The target is a bacterial coiled coil domain-containing protein, or possibly one domain of it. The binding site runs along its helices and takes in a short loop.

Target sequence: MSMKEAYEQKLQAQLDEWNAEIDKLKAKANGADADRKIEYEKKIDELQSMQETASKKLNELKDASDDAWKDLKAGIESAWDSMDSALKSATSRFK

The starting design is a 92-residue helical minibinder: SPTLLGEIIAIMAQFRLAAQILESALEGKKRKLTMAEFSARPRAALDESAREVEEYRDRLSPEEVAAHEAFLAKNRALLDEREEEDRRERAQ

Predicted structure:
């Protein structure tokens, strides 16, 4: 497995984890009172759209050559590690 | 304790950042980017999240606001560090 493929699998796993978090938020929003429920559902729909878009873009990125990936690696790793750390912090708050 | 609104806003901030990181990566597939060019979309995502927190500030706990501000500061600092490293390498 190349470094690119291993990192792609890591990114895909993180997007799948976020999808699970969206499902949990949907369940919590169904328990909210009526005037809050609509607002929360709208924001959760935005989250789902963002997750679907990110997943599509990750699939498009998988078609990049290994040479193109090498040029992008440092930027992607830095920004993704920051995001992974933030996600783990938010997830820990709910566990 | 975290509110549902606070949970949603925190996760939205992460997803905006993720989506824009991937968008920059796709742009980088088409042409080589400086780190500053790469960071433009992630920074815009952080700015949008900051505006969202201000929109809902009165409905968030002080702890939730502080956590979001820490998220923004951490990610901005990491982007700043990478841009400085890139500038140093390009100047050599």
């Amino acid at each position: 497995m190349s470094m690119k493929e291993a990192y792609e699998q890591k990114l895909q796993a993180q997007l799948d984890e976020w999808n699970a978090e969206i499902d949990k938020l949907k369940a919590k929003a169904n328990g909210a009172d009526a005037d809050r429920k609509i607002e929360y559902e709208k924001k959760i729909d935005e989250l789902q759209s963002m997750q679907e878009t990110a997943s599509k873009k990750l699939n498009e990125l998988k078609d990049a050559s290994d040479d193109a990936w090498k040029d992008l690696k440092a930027g992607i790793e830095s920004a993704w590690d920051s995001m992974d750390s933030a996600l783990k912090s938010a997830t820990s708050r709910f566990k | 304790s975290p509110t549902l609104l606070g949970e949603i806003i925190a996760i939205m901030a992460q997803f905006r950042l993720a989506a824009q990181i991937l968008e920059s990566a796709l742009e980088g597939k088409k042409r080589k980017l400086t780190m500053a060019e790469f960071s433009a979309r992630p920074r815009a995502a952080l700015d949008e999240s900051a505006r969202e927190v201000e929109e809902y500030r009165d409905r968030l706990s002080p702890e939730e606001v502080a956590a979001h501000e820490a998220f923004l500061a951490k990610n901005r600092a990491l982007l700043d560090e990478r841009e400085e490293e890139d500038r140093r390498e390009r100047a050599q």

All structures and binding outcomes here are computational estimates, and none has been measured. Each mutant makes its substitutions in the running best binder, initially the starting design, and is compared with it.

Q: What do Leu5→Val and Arg59→Tyr do together?

A: They are expected to reduce affinity. Binder Leu5 rests against target Tyr40 and Lys43, while binder Arg59 forms a salt bridge with target Glu39. The mutant cannot be placed reliably, so lost packing and a lost charge pair are only possible causes.

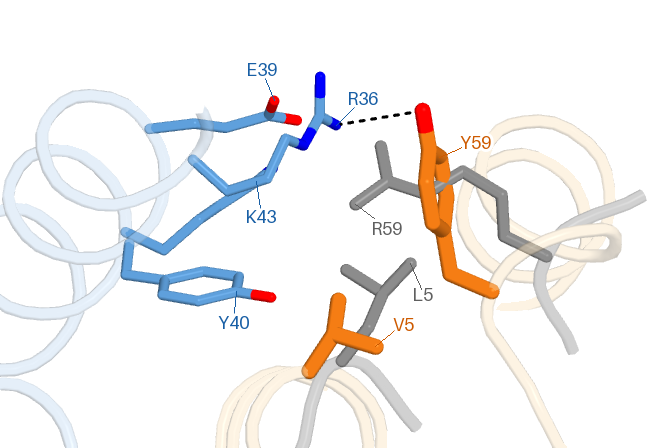
Arg59→Tyr and Leu5→Val near target Arg36, Glu39, Tyr40 and Lys43, with old side chains gray, new ones orange and target residues blue. Throughout, dashed lines are the polar contacts of just the one model drawn; a bond that most other predictions lack is treated as absent in the text.

Q: How about Ile8→Val with Met35→Asn?

A: This mutant is predicted to bind more weakly, in an uncertain orientation. Binder Ile8 nestles among target Leu25, Tyr40, Lys43 and Ile44, whereas binder Met35 only grazes target Gly75. Valine may underfill the space at position 8, though neither substitution is tested alone.

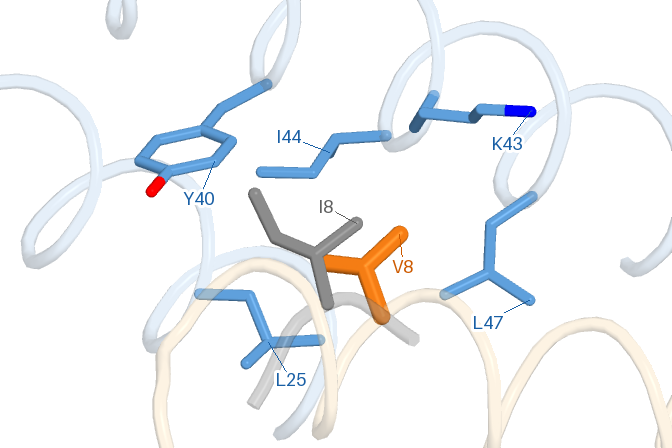
Ile8→Val among target Leu25, Tyr40, Lys43 and Ile44.

Q: What follows from Met12→Val and Leu22→Lys?

A: The modelled interaction gets far weaker, and no dependable arrangement emerges. On the binder's first helix, Met12 meets target Lys43, Glu46, Leu47 and Met50, and Leu22 meets target Ala54, Lys57 and Trp80. Shortening one side chain and charging the other plausibly disrupts this largely nonpolar packing.

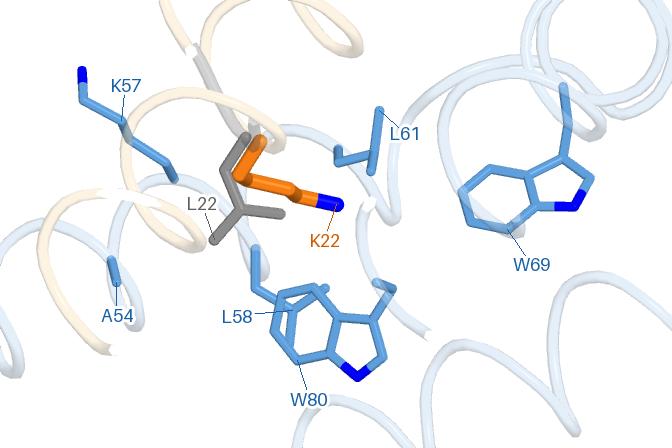
Leu22→Lys, overlaid on the earlier pose, near target Ala54, Lys57 and Trp80.

Q: And Leu17→Ile with Arg59→Glu?

A: Predicted affinity is about the same, so neither is kept. Binder position 17 trades packing against target Met83 for a glancing contact with target Ala79. Reversing the charge at 59 moves its salt bridge from target Glu39 to target Arg36, leaving one attraction and one repulsion either way.

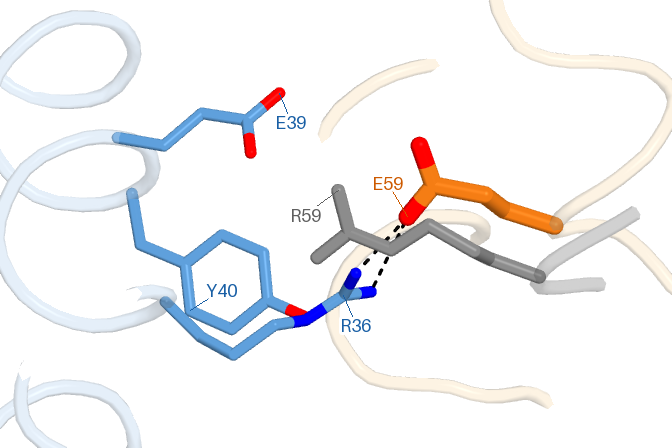
Arg59→Glu beside target Arg36, Glu39 and Tyr40.

Q: What does Phe38→Pro do?

A: It is expected to reduce affinity. Phe38, in the binder's second helix, lies against target Gly75. Proline removes the aromatic ring and tends to distort helices. Either could matter, but the mutant's placement is too uncertain to tell.

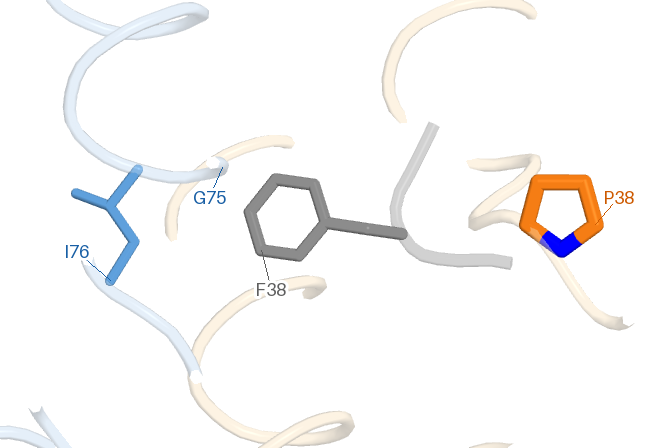
Phe38→Pro, overlaid on the earlier pose, near target Gly75 and Ile76.

Q: How do Leu4→Asp and Ala25→Leu fare?

A: The modelled interaction gets weaker, with no trustworthy geometry to inspect. Binder Leu4 contacts target Lys28, Ala29 and Tyr40, and binder Ala25 fits against target Leu61 and Ile76. Aspartate may sacrifice nonpolar packing at one end of the helix, and leucine may crowd the other.

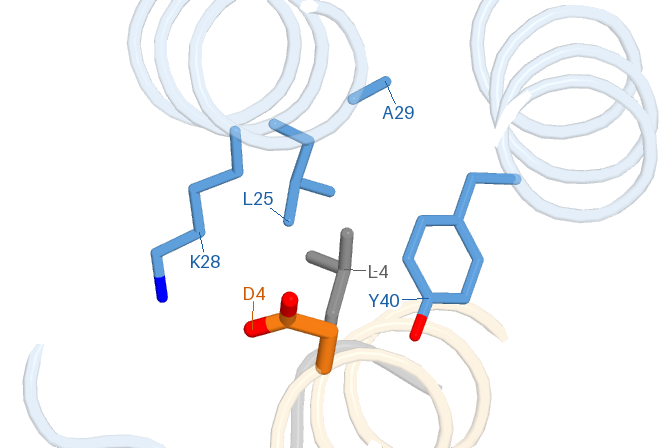
Leu4→Asp beside target Lys28, Ala29 and Tyr40.

Q: What about Ile8→Gln alone?

A: The mutant is predicted to bind more weakly. Its contacts are unresolved, but a polar amide probably suits the space between target Leu25, Tyr40 and Ile44 poorly. Along with the valine mutant, this suggests that position 8 needs both bulk and nonpolar character.

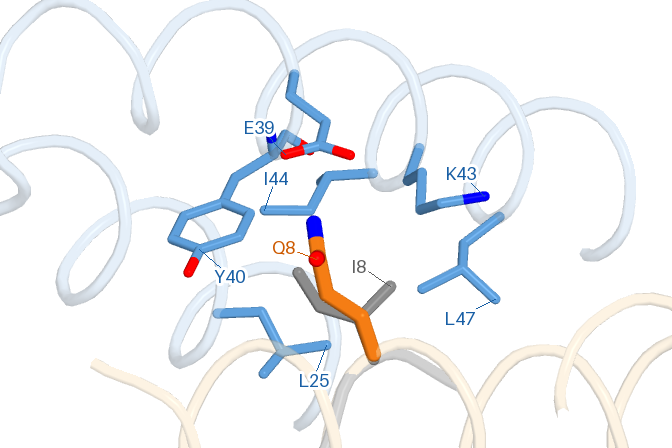
Ile8→Gln, overlaid on the earlier pose, among target Leu25, Tyr40 and Ile44.

Q: What happens with Leu4→Ala and Lys74→Ser?

A: The pair is expected to reduce affinity. Alanine offers less surface to target Lys28, Ala29 and Tyr40, and serine may not reach target Ser85, which hydrogen-bonds with Lys74 in the binder's third helix. Without a reliable complex, both explanations remain inferences.

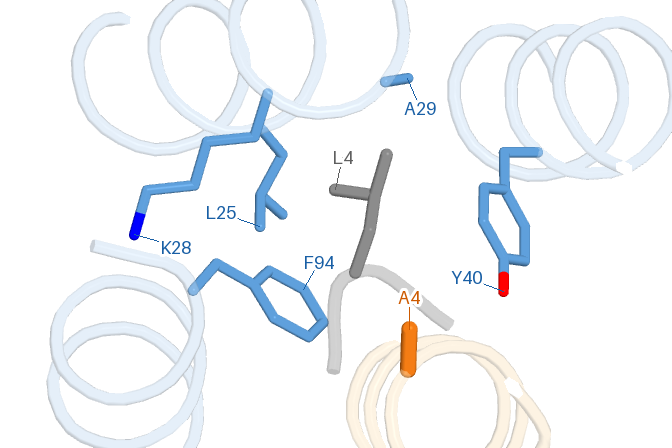
Leu4→Ala near target Lys28, Ala29 and Tyr40.

Q: How about Ala18→Thr with Ile21→Phe?

A: This mutant is predicted to bind more tightly and becomes the running best. Binder Thr18 keeps alanine's contact with target Trp18 but loses target Met83. Where binder Ile21 meets only target Ala79, phenylalanine also covers target Gly75 and Ile76. The small glycine and alanine plausibly leave room for a broad ring, though the two substitutions cannot be separated.

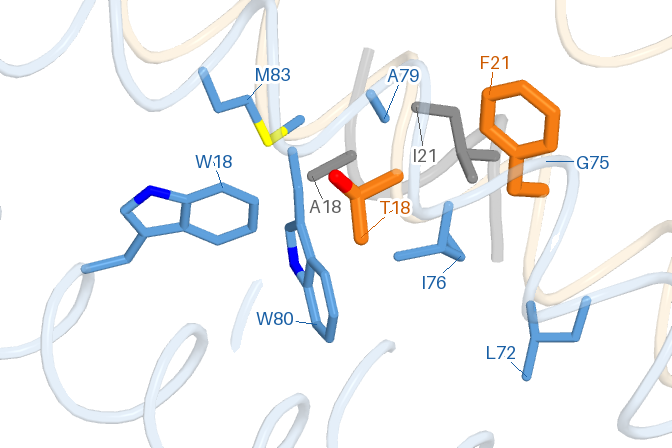
Ile21→Phe and Ala18→Thr near target Trp18, Gly75, Ile76 and Ala79.

Q: What do Ala25→Val and Tyr56→Trp do?

A: The modelled interaction gets much weaker. Binder Ala25 now sits against target Leu61 and Leu72, and Tyr56, in the binder's second helix, against target Lys43. Both substitutions add bulk, so crowding is plausible, but there is no credible structure to confirm it.

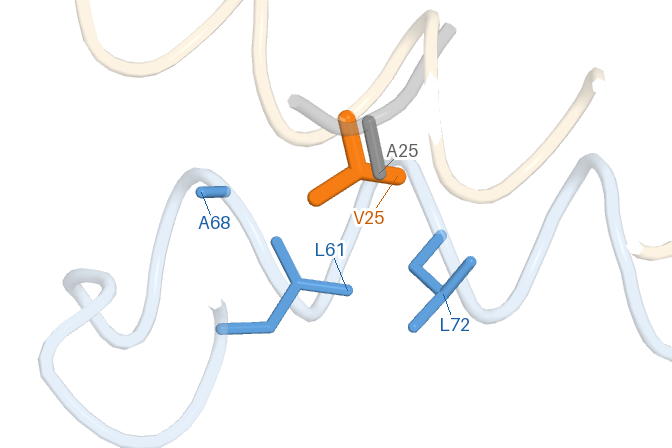
Ala25→Val beside target Leu61, Ala68 and Leu72.

Q: And Leu5→Met with Ile11→Leu?

A: They are expected to enhance affinity, and both carry forward. Binder Met5 retains target Tyr40 and adds target Glu39. Binder Leu11 retains target Leu47 while exchanging target Leu25 for Trp18. Longer reach at one position or different branching at the other may improve the fit.

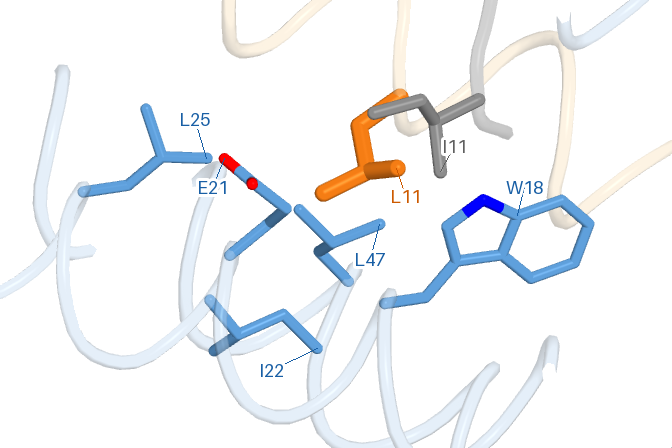
Ile11→Leu among target Trp18, Leu25 and Leu47.

Q: What follows from Glu7→Asp?

A: Predicted binding hardly changes, and glutamate stays. The shorter acid loses contact with target Leu25, and binder Pro2 parts from target Phe94. The salt bridge to target Lys28 survives, which may be what counts at position 7.

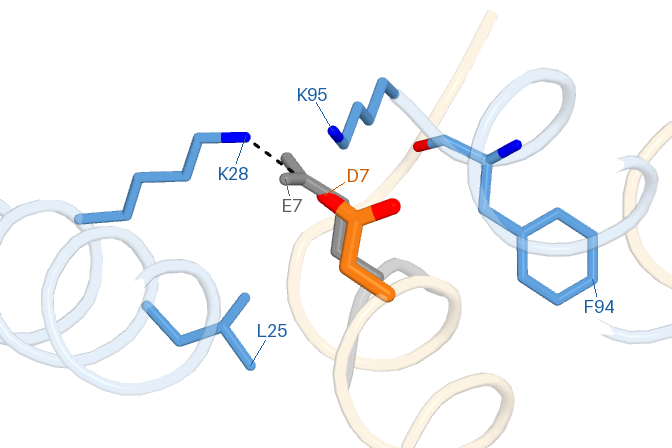
Glu7→Asp near target Leu25, Lys28 and Phe94.

Q: How do Gly28→Asn and Phe71→Tyr fare?

A: The modelled interaction holds steady, so neither is adopted. Binder position 28, previously without a regular partner, brushes target Ala68. Position 71 goes from skimming target Ala86 to resting against target Ser82 and Met83. Losses elsewhere, including binder Lys29's hydrogen bond to the backbone of target Glu60, may offset this.

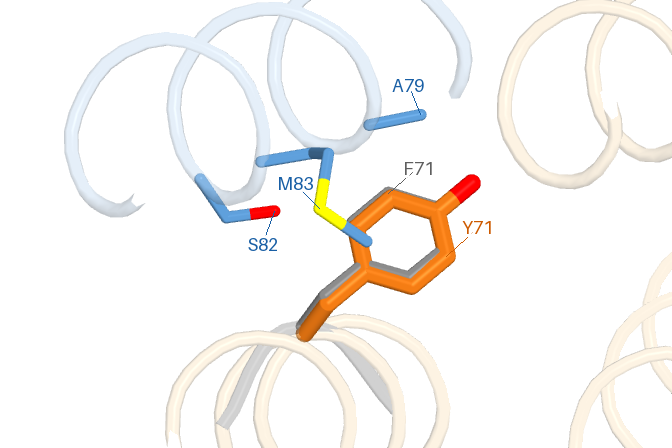
Phe71→Tyr near target Ser82 and Met83, with the old binder overlaid on the new pose.

Q: What about Leu26→Ser with Phe38→Leu?

A: The mutant is predicted to bind more weakly. Binder Leu26 lies across target Lys57, Glu60 and Leu61, whereas serine offers only a hydrogen bond to that glutamate. Binder position 38, by now lacking a steady contact, picks up target Asp71. Lost packing around position 26 is a likely, though unisolated, cause.

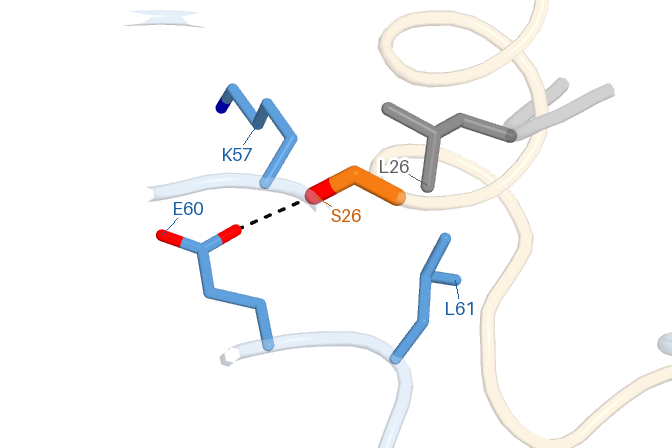
Leu26→Ser beside target Lys57, Glu60 and Leu61.

Q: What does Leu4→Ile do?

A: Expected affinity is essentially unchanged, and leucine stays. Isoleucine gives up target Ala29 but holds target Lys28 and Tyr40, so a similarly sized nonpolar side chain seems sufficient.

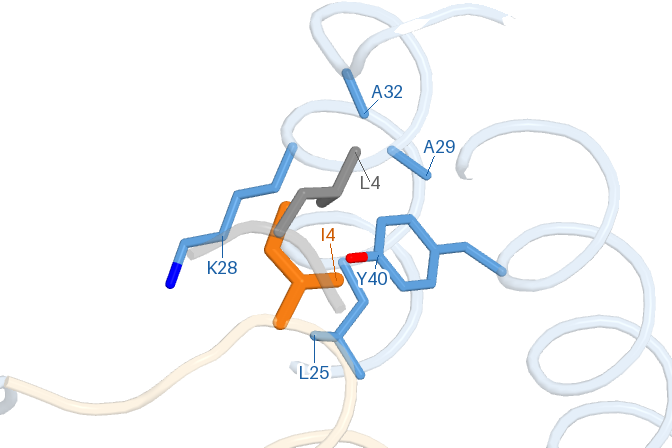
Leu4→Ile near target Lys28, Ala29 and Tyr40.

Q: And Phe15→Ile?

A: This mutant is predicted to bind far more tightly and becomes the running best. Isoleucine keeps the ring's contacts with target Trp18, Leu47, Met50 and Gln51, losing target Ile22. Elsewhere, binder Met5 gains target Lys43 and binder Glu63 gains target Phe94. A smaller side chain may let the helices settle together, although the contacts alone do not explain so large an effect.

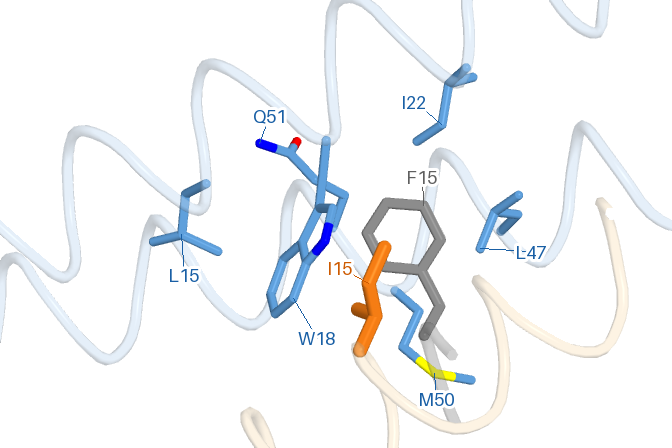
Phe15→Ile among target Trp18, Ile22, Leu47, Met50 and Gln51.

Q: What happens with Glu23→Gln and Phe71→Gln?

A: The modelled interaction is about as strong as before, and neither is kept. Binder position 23 swaps its salt bridge with target Lys57 for a hydrogen bond. Position 71, now against target Ser82 and Met83, loses the methionine but hydrogen-bonds to the serine's backbone. These exchanges may roughly cancel.

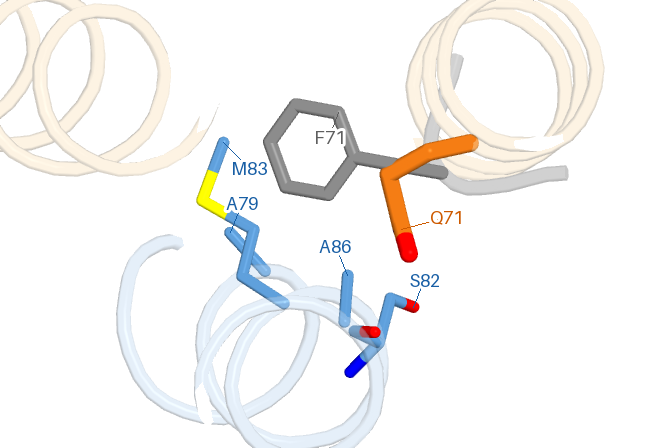
Phe71→Gln near target Ser82, Met83 and Ala86.

The overall best design carries Leu5→Met, Ile11→Leu, Phe15→Ile, Ala18→Thr and Ile21→Phe, and is predicted to bind far more tightly than the start.

Its sequence: SPTLMGEIIALMAQIRLTAQFLESALEGKKRKLTMAEFSARPRAALDESAREVEEYRDRLSPEEVAAHEAFLAKNRALLDEREEEDRRERAQ

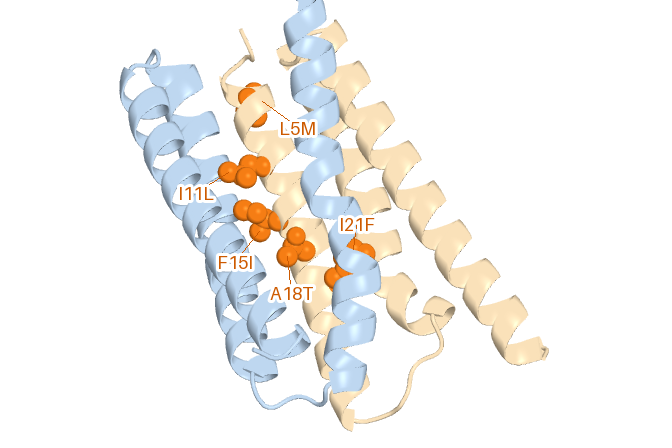
The final complex, with the target pale blue, the binder pale orange and side chains that differ from the start as orange spheres.

For this target, the predictions favor a closely fitted, mostly nonpolar face on the binder's first helix. That means leucine or isoleucine at 4, isoleucine at 8 and, most clearly, isoleucine over phenylalanine at 15. Paired substitutions support binder Met5 with Leu11 and Thr18 with Phe21, and suggest keeping Met12, Leu22, Leu26 and the small Ala25. Binder positions 7, 23 and 59 face charged target residues and tolerate alternatives that preserve a salt bridge or hydrogen bond.

The predictions disfavor glutamine at 8 and proline at 38. Less certainly, since these substitutions come in pairs, they argue against enlarging position 25 or putting small or charged side chains at 4, 12, 22 and 26.